Residue replacements in a minibinder against a lipocalin-like domain-containing protein

The target was the lipocalin-like domain-containing protein from Roseiarcaceae bacterium H3SJ34-1.

Target sequence: MGQDSSLRARFYGTWKLIGVDRMDPASGDKLGAGAVQTGFICYTDESRVMVLICRQEPDGSEPVFTSYAGSWHIEGDAVIHTVEMATRKPWVGTRQVRHFTFEGNRLILTPPTSHDFNHNKITQRSLTWEKVSQAR

Starting binder sequence: KITVEQLDGEYVNQLMFLIRKVRRELEAKNGTATDEDVIAHLEKKRGVEPESLREVIAEIREQQ

Folding the sequences together gives this model.
């Protein structure tokens, strides 16, 4: 049993999205919440990953759902999602890189920085996931 | 040229929202809004490349 096997096992299960933090990576300033995001991510010991995220804008507009599924593996401090099917066709065949940190029963995933139209600048997001407490 | 699949999903989700919002606003104001009206508005107001907007608009239409 290597370190990778023990680390992999920490991912197994179903996680619920409980928070999204945004920050300006240049200044470190925390930024206000934009859209409300909820969702689930599931990692299996068969190296399958399934993601469903719902984004709700503050103005009551119809929510936008995104989803993908595929395989996963760990590269250093990142978990890689290799997309096999998705709500967006251009995602199929891509590698979605997520830097991760575990904090107790929470998993923090950090996607690449991206432009944020609400703040008109590049921002960093950290998504906090909490394992669904279940008797399995 | 930067393609939609090279962008973070958050970026595309924001564009989908903005496209739908701008279309509704222009339709409310002018009675109609073409794809090009929406593209011109967002290019002017946000500096988004028109081709990226066309790709996202096409994606929105395929979901309907």
């Amino acid at each position: 049993m290597g370190q990778d096997s023990s680390l992999r096992a920490r991912f197994y299960g179903t996680w619920k999205l409980i928070g999204v933090d945004r920050m300006d990576p240049a200044s470190g300033d925390k930024l206000g919440a934009g859209a409300v995001q909820t969702g689930f991510i599931c990692y299996t010991d068969e190296s399958r990953v399934m993601v469903l995220i719902c984004r709700q804008e503050p103005d009551g507009s119809e929510p936008v759902f995104t989803s993908y599924a595929g395989s996963w593996h760990i590269e250093g401090d990142a978990v890689i999602h290799t997309v096999e099917m998705a709500t967006r066709k251009p995602w199929v065949g891509t590698r979605q890189v997520r830097h991760f940190t575990f904090e107790g029963n929470r998993l923090i995933l950090t996607p690449p920085t991206s432009h944020d139209f609400n703040h008109n600048k590049i921002t960093q997001r950290s998504l906090t996931w909490e394992k669904v407490s279940q008797a399995r | 040229k930067i393609t939609v699949e090279q962008l973070d999903g958050e970026y595309v989700n924001q564009l989908m929202f903005l496209i739908r919002k701008v279309r509704r606003e222009l339709e409310a104001k002018n009675g109609t809004a073409t794809d090009e009206d929406v593209i011109a508005h967002l290019e002017k107001k946000r500096g988004v490349e028109p081709e990226s907007l066309r790709e996202v608009i096409a994606e929105i239409r395929e979901q309907q």

All structures and outcomes described here are model predictions, and none was tested experimentally.

Step 1. Where the binder replacements Val4 to Ile, Glu5 to Asp, Asp8 to Leu and Arg20 to Glu were made together, predicted affinity fell. The variant could not be placed reliably on the target. Of the original residues, only Asp8, in the N-terminal loop, had been firmly engaged, hydrogen bonding to target Ser114 and forming a salt bridge with target Arg125. Leucine's side chain can do neither, although its effect was not isolated. The starting design remained the baseline.

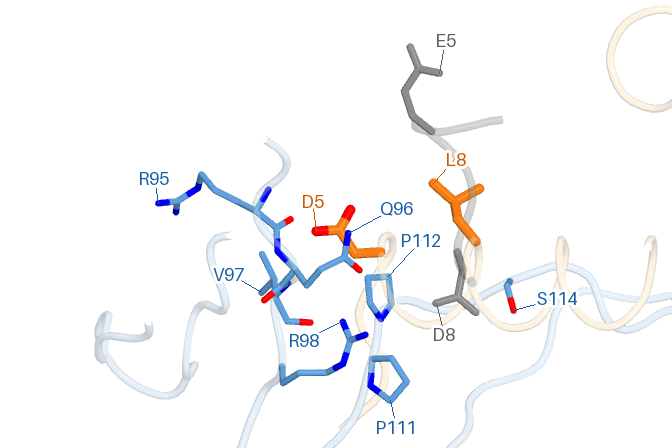
Asp8 to Leu and Glu5 to Asp overlaid on the earlier pose near target Gln96, Pro112 and Ser114, with old side chains gray, new ones orange and target residues blue. Only one of the repeated predictions is pictured each time, with dashes for its possible hydrogen bonds; only those that persist from model to model count as bonds in the text.

Step 2. Benchmarked against the baseline, the Gln14 to Leu variant ranked lower for predicted binding. Gln14, in helix 1, had rested against target Phe117 and hydrogen bonded to its backbone, whereas the variant had no dependable binding mode. The amide's bond may have mattered in this particular interface.

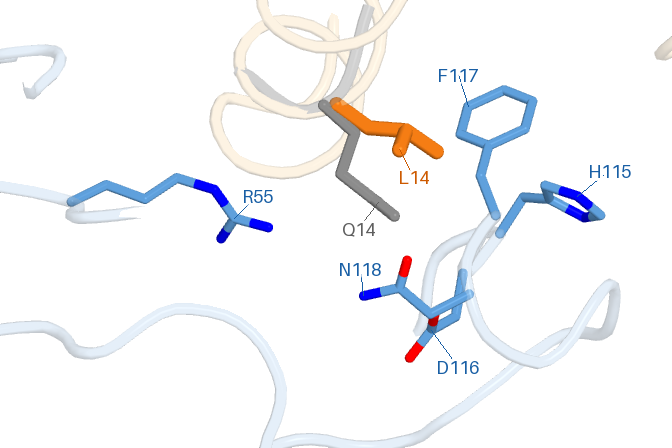
Gln14 to Leu overlaid on the earlier pose, near target Asp116 and Phe117.

Step 3. Together, Glu5 to Asp, Glu10 to Val, Leu15 to Gln and Phe17 to Ala probably left the binder less tightly bound, according to the model. No convincing placement emerged. In helix 1, Glu10 had paired with target Arg22 and Arg55, Leu15 had touched target Phe117, and Phe17 had lain against target Glu57 and Asp59. Losing any of these could have contributed.

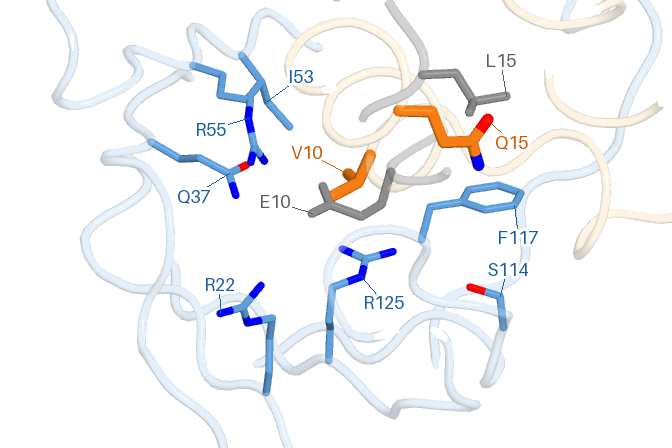
Glu10 to Val and Leu15 to Gln, with target Arg22, Arg55, Phe117 and Arg125.

Step 4. Where Glu10 to Lys was made alone, computed affinity dropped. The bound arrangement again became uncertain. Lysine put a positive charge where glutamate had faced target Arg22, Arg55 and Arg125, so repulsion was a plausible cause.

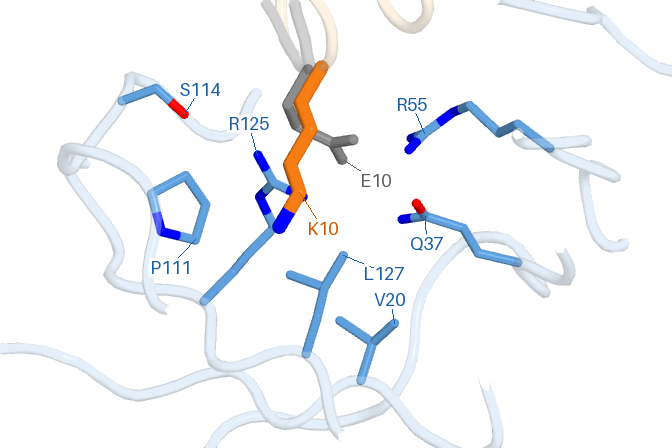
Glu10 to Lys overlaid on the earlier pose, near target Gln37, Arg55 and Arg125.

Step 5. Compared with the baseline, the Glu62 to Asp variant ranked about equally for predicted binding. The shorter side chain in helix 3 lost its salt bridge to target Lys89, and binder Phe17 lost contact with target Asp59, suggesting that neither interaction contributed much. The starting design was still retained.

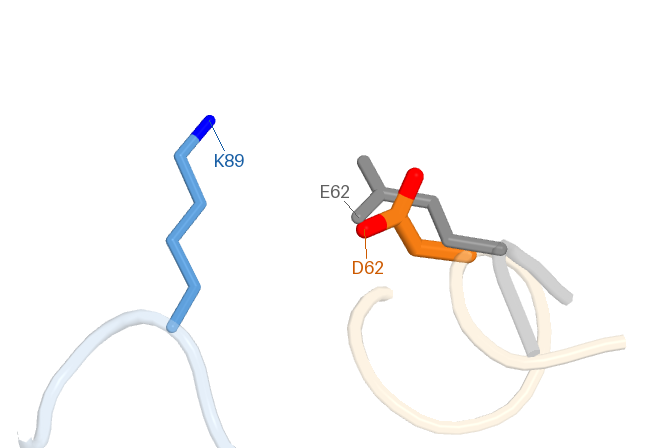
Glu62 to Asp, with target Lys89.

Step 6. Arg46 to Gln was predicted to leave the binder holding the target more tightly. Arg46, in helix 2, had hydrogen bonded to the backbone of target Phe117. Glutamine instead packed against that residue and hydrogen bonded to target His115. An uncharged side chain may have suited this aromatic patch better than a long cation. The variant became the baseline.

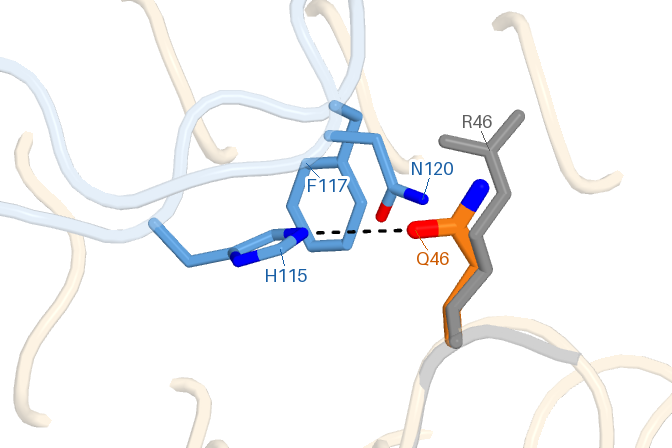
Arg46 to Gln near target His115, Phe117 and Asn120, with the old binder overlaid on the new pose.

Step 7. Where Phe17 to His was made, modelled affinity climbed. Phe17 had no persistent target contact in this baseline, while histidine lay against target Glu57 and hydrogen bonded to target Asp59 and Ser61. Its ring nitrogens, which phenylalanine lacks, presumably matched this polar, acidic loop. The replacement was kept.

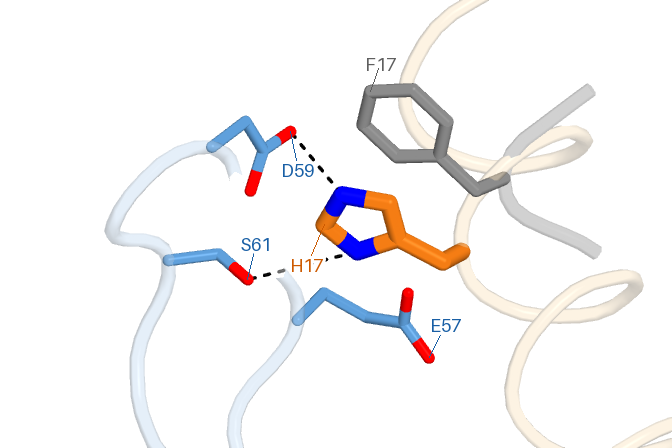
Phe17 to His, with target Glu57, Asp59 and Ser61.

Step 8. Against the baseline, the Gln6 to Met variant ranked higher for predicted binding. Gln6 had made backbone hydrogen bonds with target Arg88 and Trp91, whereas methionine only grazed target Ser114 and His115, so its own contacts did not explain the gain. The binder also shifted: its Ile2 moved from target Pro90 to His115 and Phe117, and its Leu7 from target Thr94 and Gln96 to His115. Met6 was carried forward.

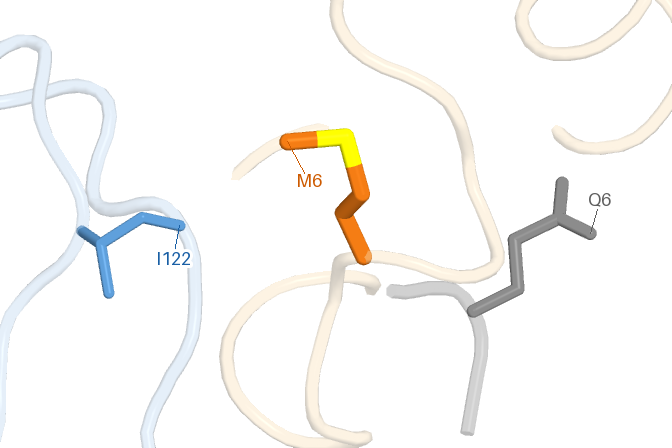
Gln6 to Met near target Ile122, with the old binder overlaid on the new pose.

Step 9. His17 to Ser with Gln46 to Met probably left modelled binding about as tight. Serine scarcely reached the target's acidic loop, while methionine preserved the packing against target Phe117. The binder shifted again, returning its Ile2 to target Pro90 and restoring backbone bonds from position 6 to target Arg88 and Trp91. Gains and losses may have cancelled. Neither replacement was kept.

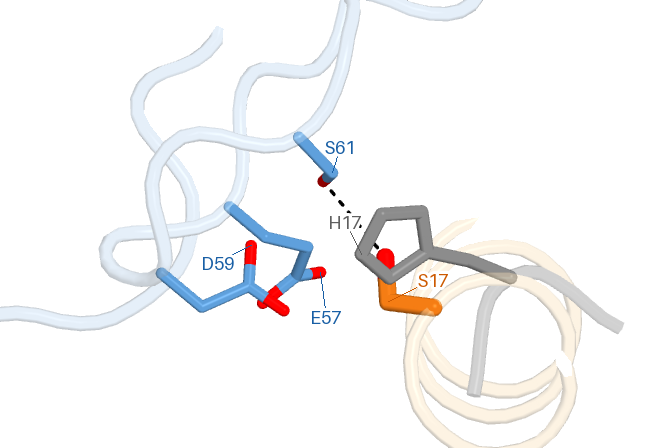
His17 to Ser, with target Glu57, Asp59 and Ser61.

Step 10. Where Ile2 to Thr was made, predicted affinity was essentially preserved. The smaller, more polar residue gave up packing against target His115 and Phe117. Elsewhere in the loop, binder Met6 and Leu7 gained backbone hydrogen bonds with target Arg88 and Trp91, respectively, perhaps in compensation. The baseline retained Ile2.

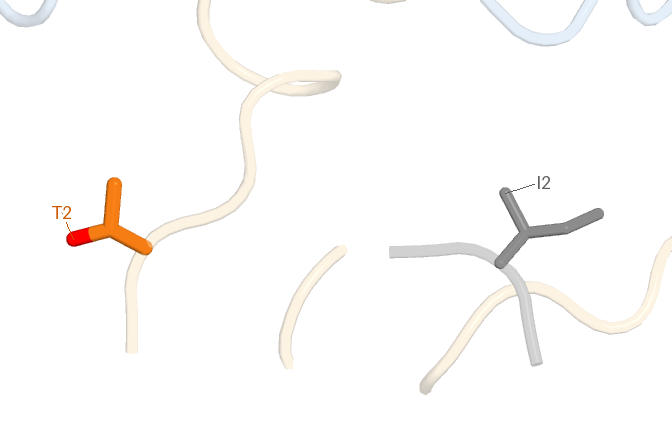
Ile2 to Thr, with the old binder overlaid on the new pose and no target residue close enough to draw.

Step 11. Benchmarked against the baseline, the Glu10 to Asp variant ranked higher for computed binding. Aspartate kept the hydrogen bond to target Gln37 and the salt bridge to target Arg125, and also paired with target Arg55. Binder Tyr11 gained a hydrogen bond to target Asp116, and binder Met6 a backbone bond to target Ser114. The shorter acid apparently sat better among the arginines, and it was adopted.

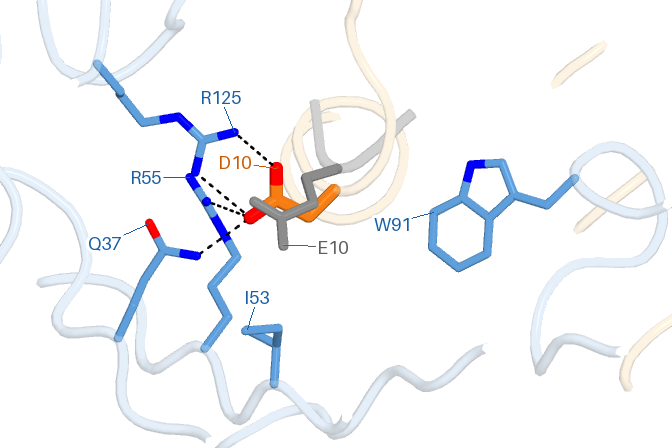
Glu10 to Asp, with target Gln37, Arg55 and Arg125.

Step 12. Leu7 to Met was predicted to leave the binder less tightly bound. This loop position stayed against target Phe117 but exchanged packing on target His115 for a backbone hydrogen bond with target Trp91. Neighboring binder Met6 lost its backbone bonds to target Ser114 and His115 while reaching target Thr94. These mixed changes offered no clear explanation, and Leu7 stayed.

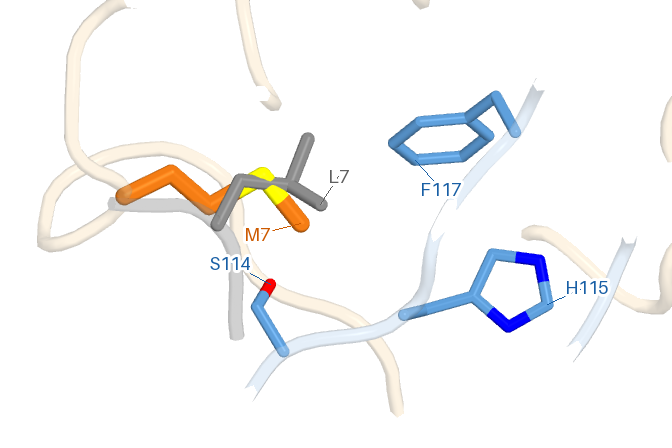
Leu7 to Met near target Ser114, His115 and Phe117, with the old binder overlaid on the new pose.

Step 13. Where Tyr11 to Glu and Asn13 to Leu were combined in helix 1, predicted affinity rose. Tyr11 had hydrogen bonded to target Asp116 and Arg125. Glutamate formed salt bridges with target Arg22 and Arg125 and a hydrogen bond to target Ser114. Position 13 moved from target Val64 to pack against target Arg55 and Thr66. Charge pairing, nonpolar packing or both may have helped, and both replacements entered the baseline.

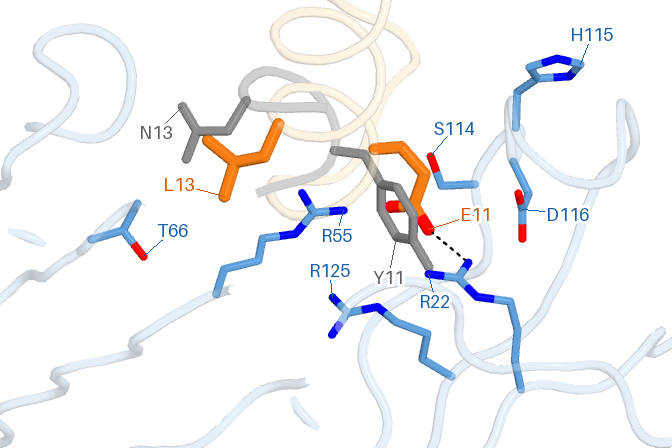
Tyr11 to Glu and Asn13 to Leu, with target Arg22, Arg55, Thr66, Ser114 and Arg125.

Step 14. Relative to the baseline, the variant with Asp10 to Glu, Leu13 to Asp, Lys44 to Arg and Gln46 to Lys ranked far lower for predicted binding. Position 10 paired with target Arg125 in place of Arg22 and Arg55, and Asp13 traded leucine's packing for a hydrogen bond to target Thr66. Lys46 bonded to the backbone of target Phe117, while position 44 remained without a lasting target contact. Reversing step 11 and restoring a cation at position 46 were plausible costs, but the loss could not be apportioned. All were discarded.

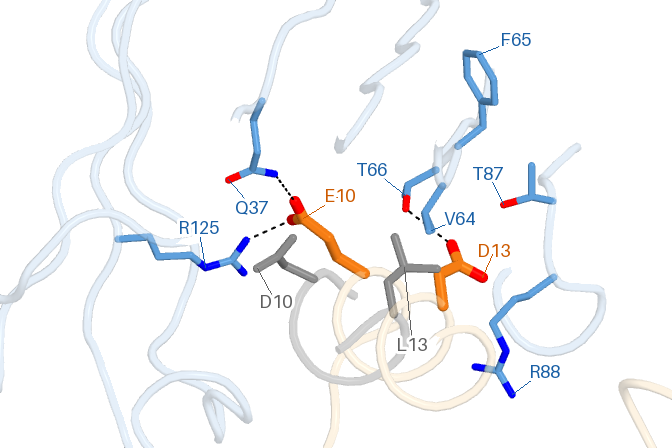
Asp10 to Glu and Leu13 to Asp, with target Gln37, Thr66 and Arg125.

Step 15. Thr3 to Val, Glu5 to Asn, Leu7 to Gln and His41 to Tyr together probably tightened binding, as modelled. Only position 7 contacted the target consistently, leaving target Phe117 to lie against target Thr94 and form backbone hydrogen bonds with target Trp91 and Gln96. Binder Met6 also engaged target Arg88 and Pro90. Reseating the loop may have helped, although no replacement was tested alone. All four were carried forward.

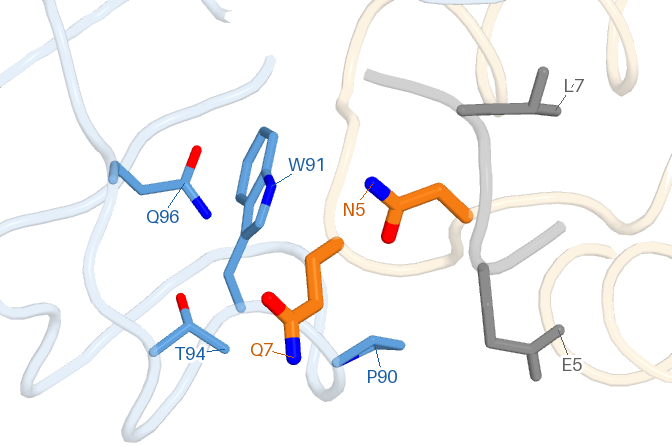
Leu7 to Gln and Glu5 to Asn near target Trp91, Thr94 and Gln96, with the old binder overlaid on the new pose.

Step 16. Where Gln7 to His was made, computed affinity held roughly level. Histidine reproduced the contacts with target Trp91, Thr94 and Gln96, probably because bonds made through the backbone did not require glutamine's amide. Gln7 was retained.

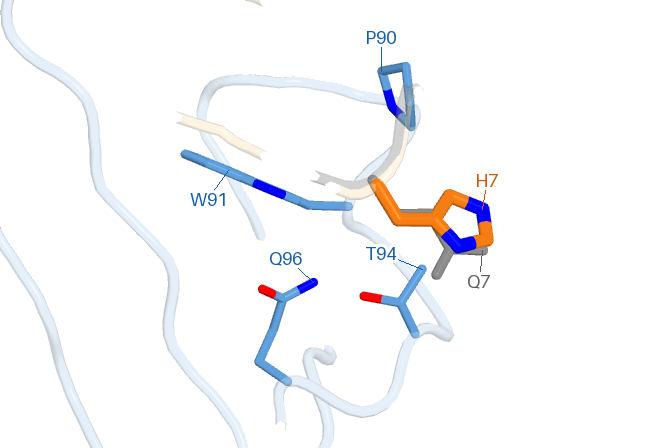
Gln7 to His, with target Pro90, Trp91, Thr94 and Gln96.

Step 17. Set against the baseline, the Glu11 to Lys variant ranked lower for predicted binding. Glutamate had touched target Ser114 and His115 and bonded to the latter's backbone, whereas lysine touched only target Phe117. Binder Asp8 and Asp10 also lost salt bridges to target Arg125 and Arg22, respectively. A cation seemingly disturbed the charge pairing around it, and Glu11 stayed.

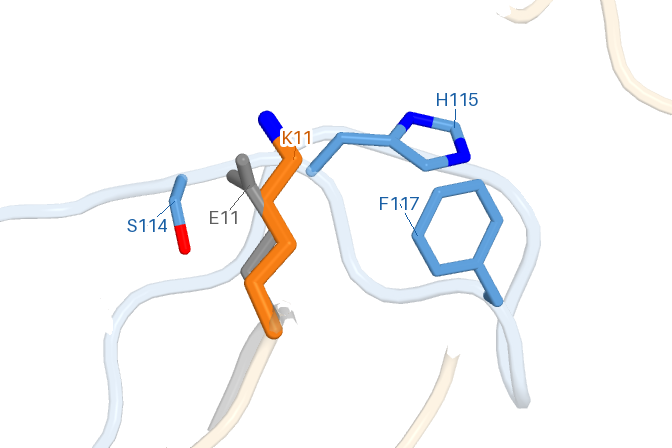
Glu11 to Lys, with target Ser114, His115 and Phe117.

Step 18. Gln14 to Leu, repeated on this baseline, was predicted to leave binding about as tight. Leucine lost the hydrogen bond to the backbone of target Phe117 but packed against target Asp116 and Phe117. The contrast with step 2 suggested that the remodelled interface depended less on that bond. Gln14 was retained.

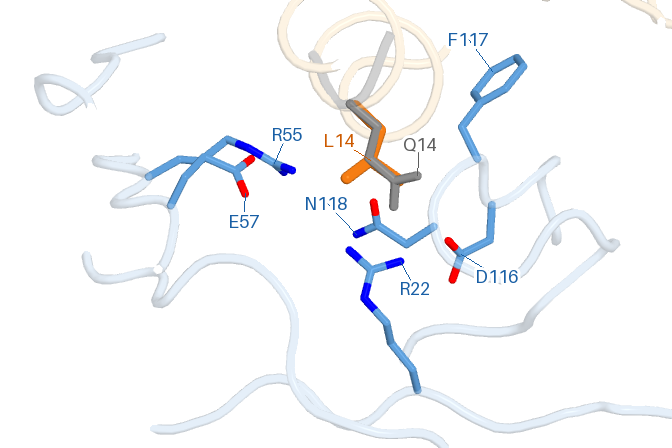
Gln14 to Leu, with target Asp116, Phe117 and Asn118.

The best design was that of step 15, which ranked far above the starting design for predicted binding and had a confidently modelled interface.

Final binder sequence: KIVVNMQDGDEVLQLMHLIRKVRRELEAKNGTATDEDVIAYLEKKQGVEPESLREVIAEIREQQ

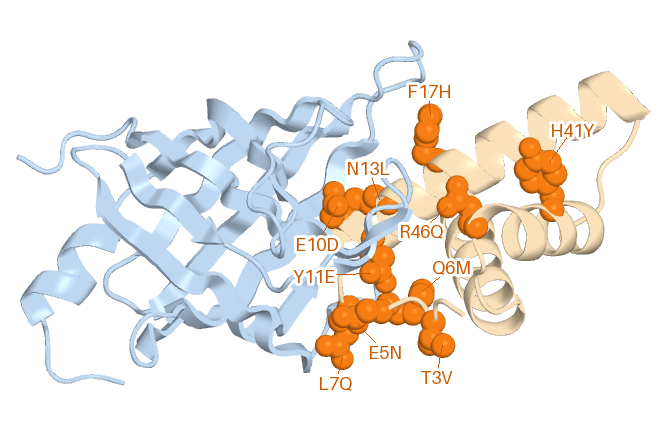
The whole final complex, with the target pale blue, the binder pale orange and side chains that differ from the start as orange spheres.

Overall, the predictions favored an acidic stretch of binder facing target Arg22, Arg55 and Arg125. Asp8 and Asp10 carried the final salt bridges, with aspartate preferred to glutamate at position 10, and Glu11 lay against target Ser114 and His115. Binder Leu13, introduced together with Glu11, covered target Arg55 and Thr66. Target Phe117 was met by the binder's nonpolar Ile2, Leu15 and Val48 and by a hydrogen bond from Gln14 to its backbone, although Ile2 and, latterly, Gln14 proved replaceable. Binder positions 6 and 7 supplied backbone bonds to target Arg88, Trp91 and Gln96, with methionine favored at 6 and either glutamine or histidine accepted at 7. Binder Val12 and Glu59 also contacted target Arg88 but were never varied.

The predictions further favored histidine over phenylalanine at binder position 17, beside the target's acidic loop, and glutamine over arginine at position 46. They disfavored lysine at position 10 or 11, methionine in place of Leu7, and the combinations that replaced the acid at position 8 or 10 with a nonpolar side chain.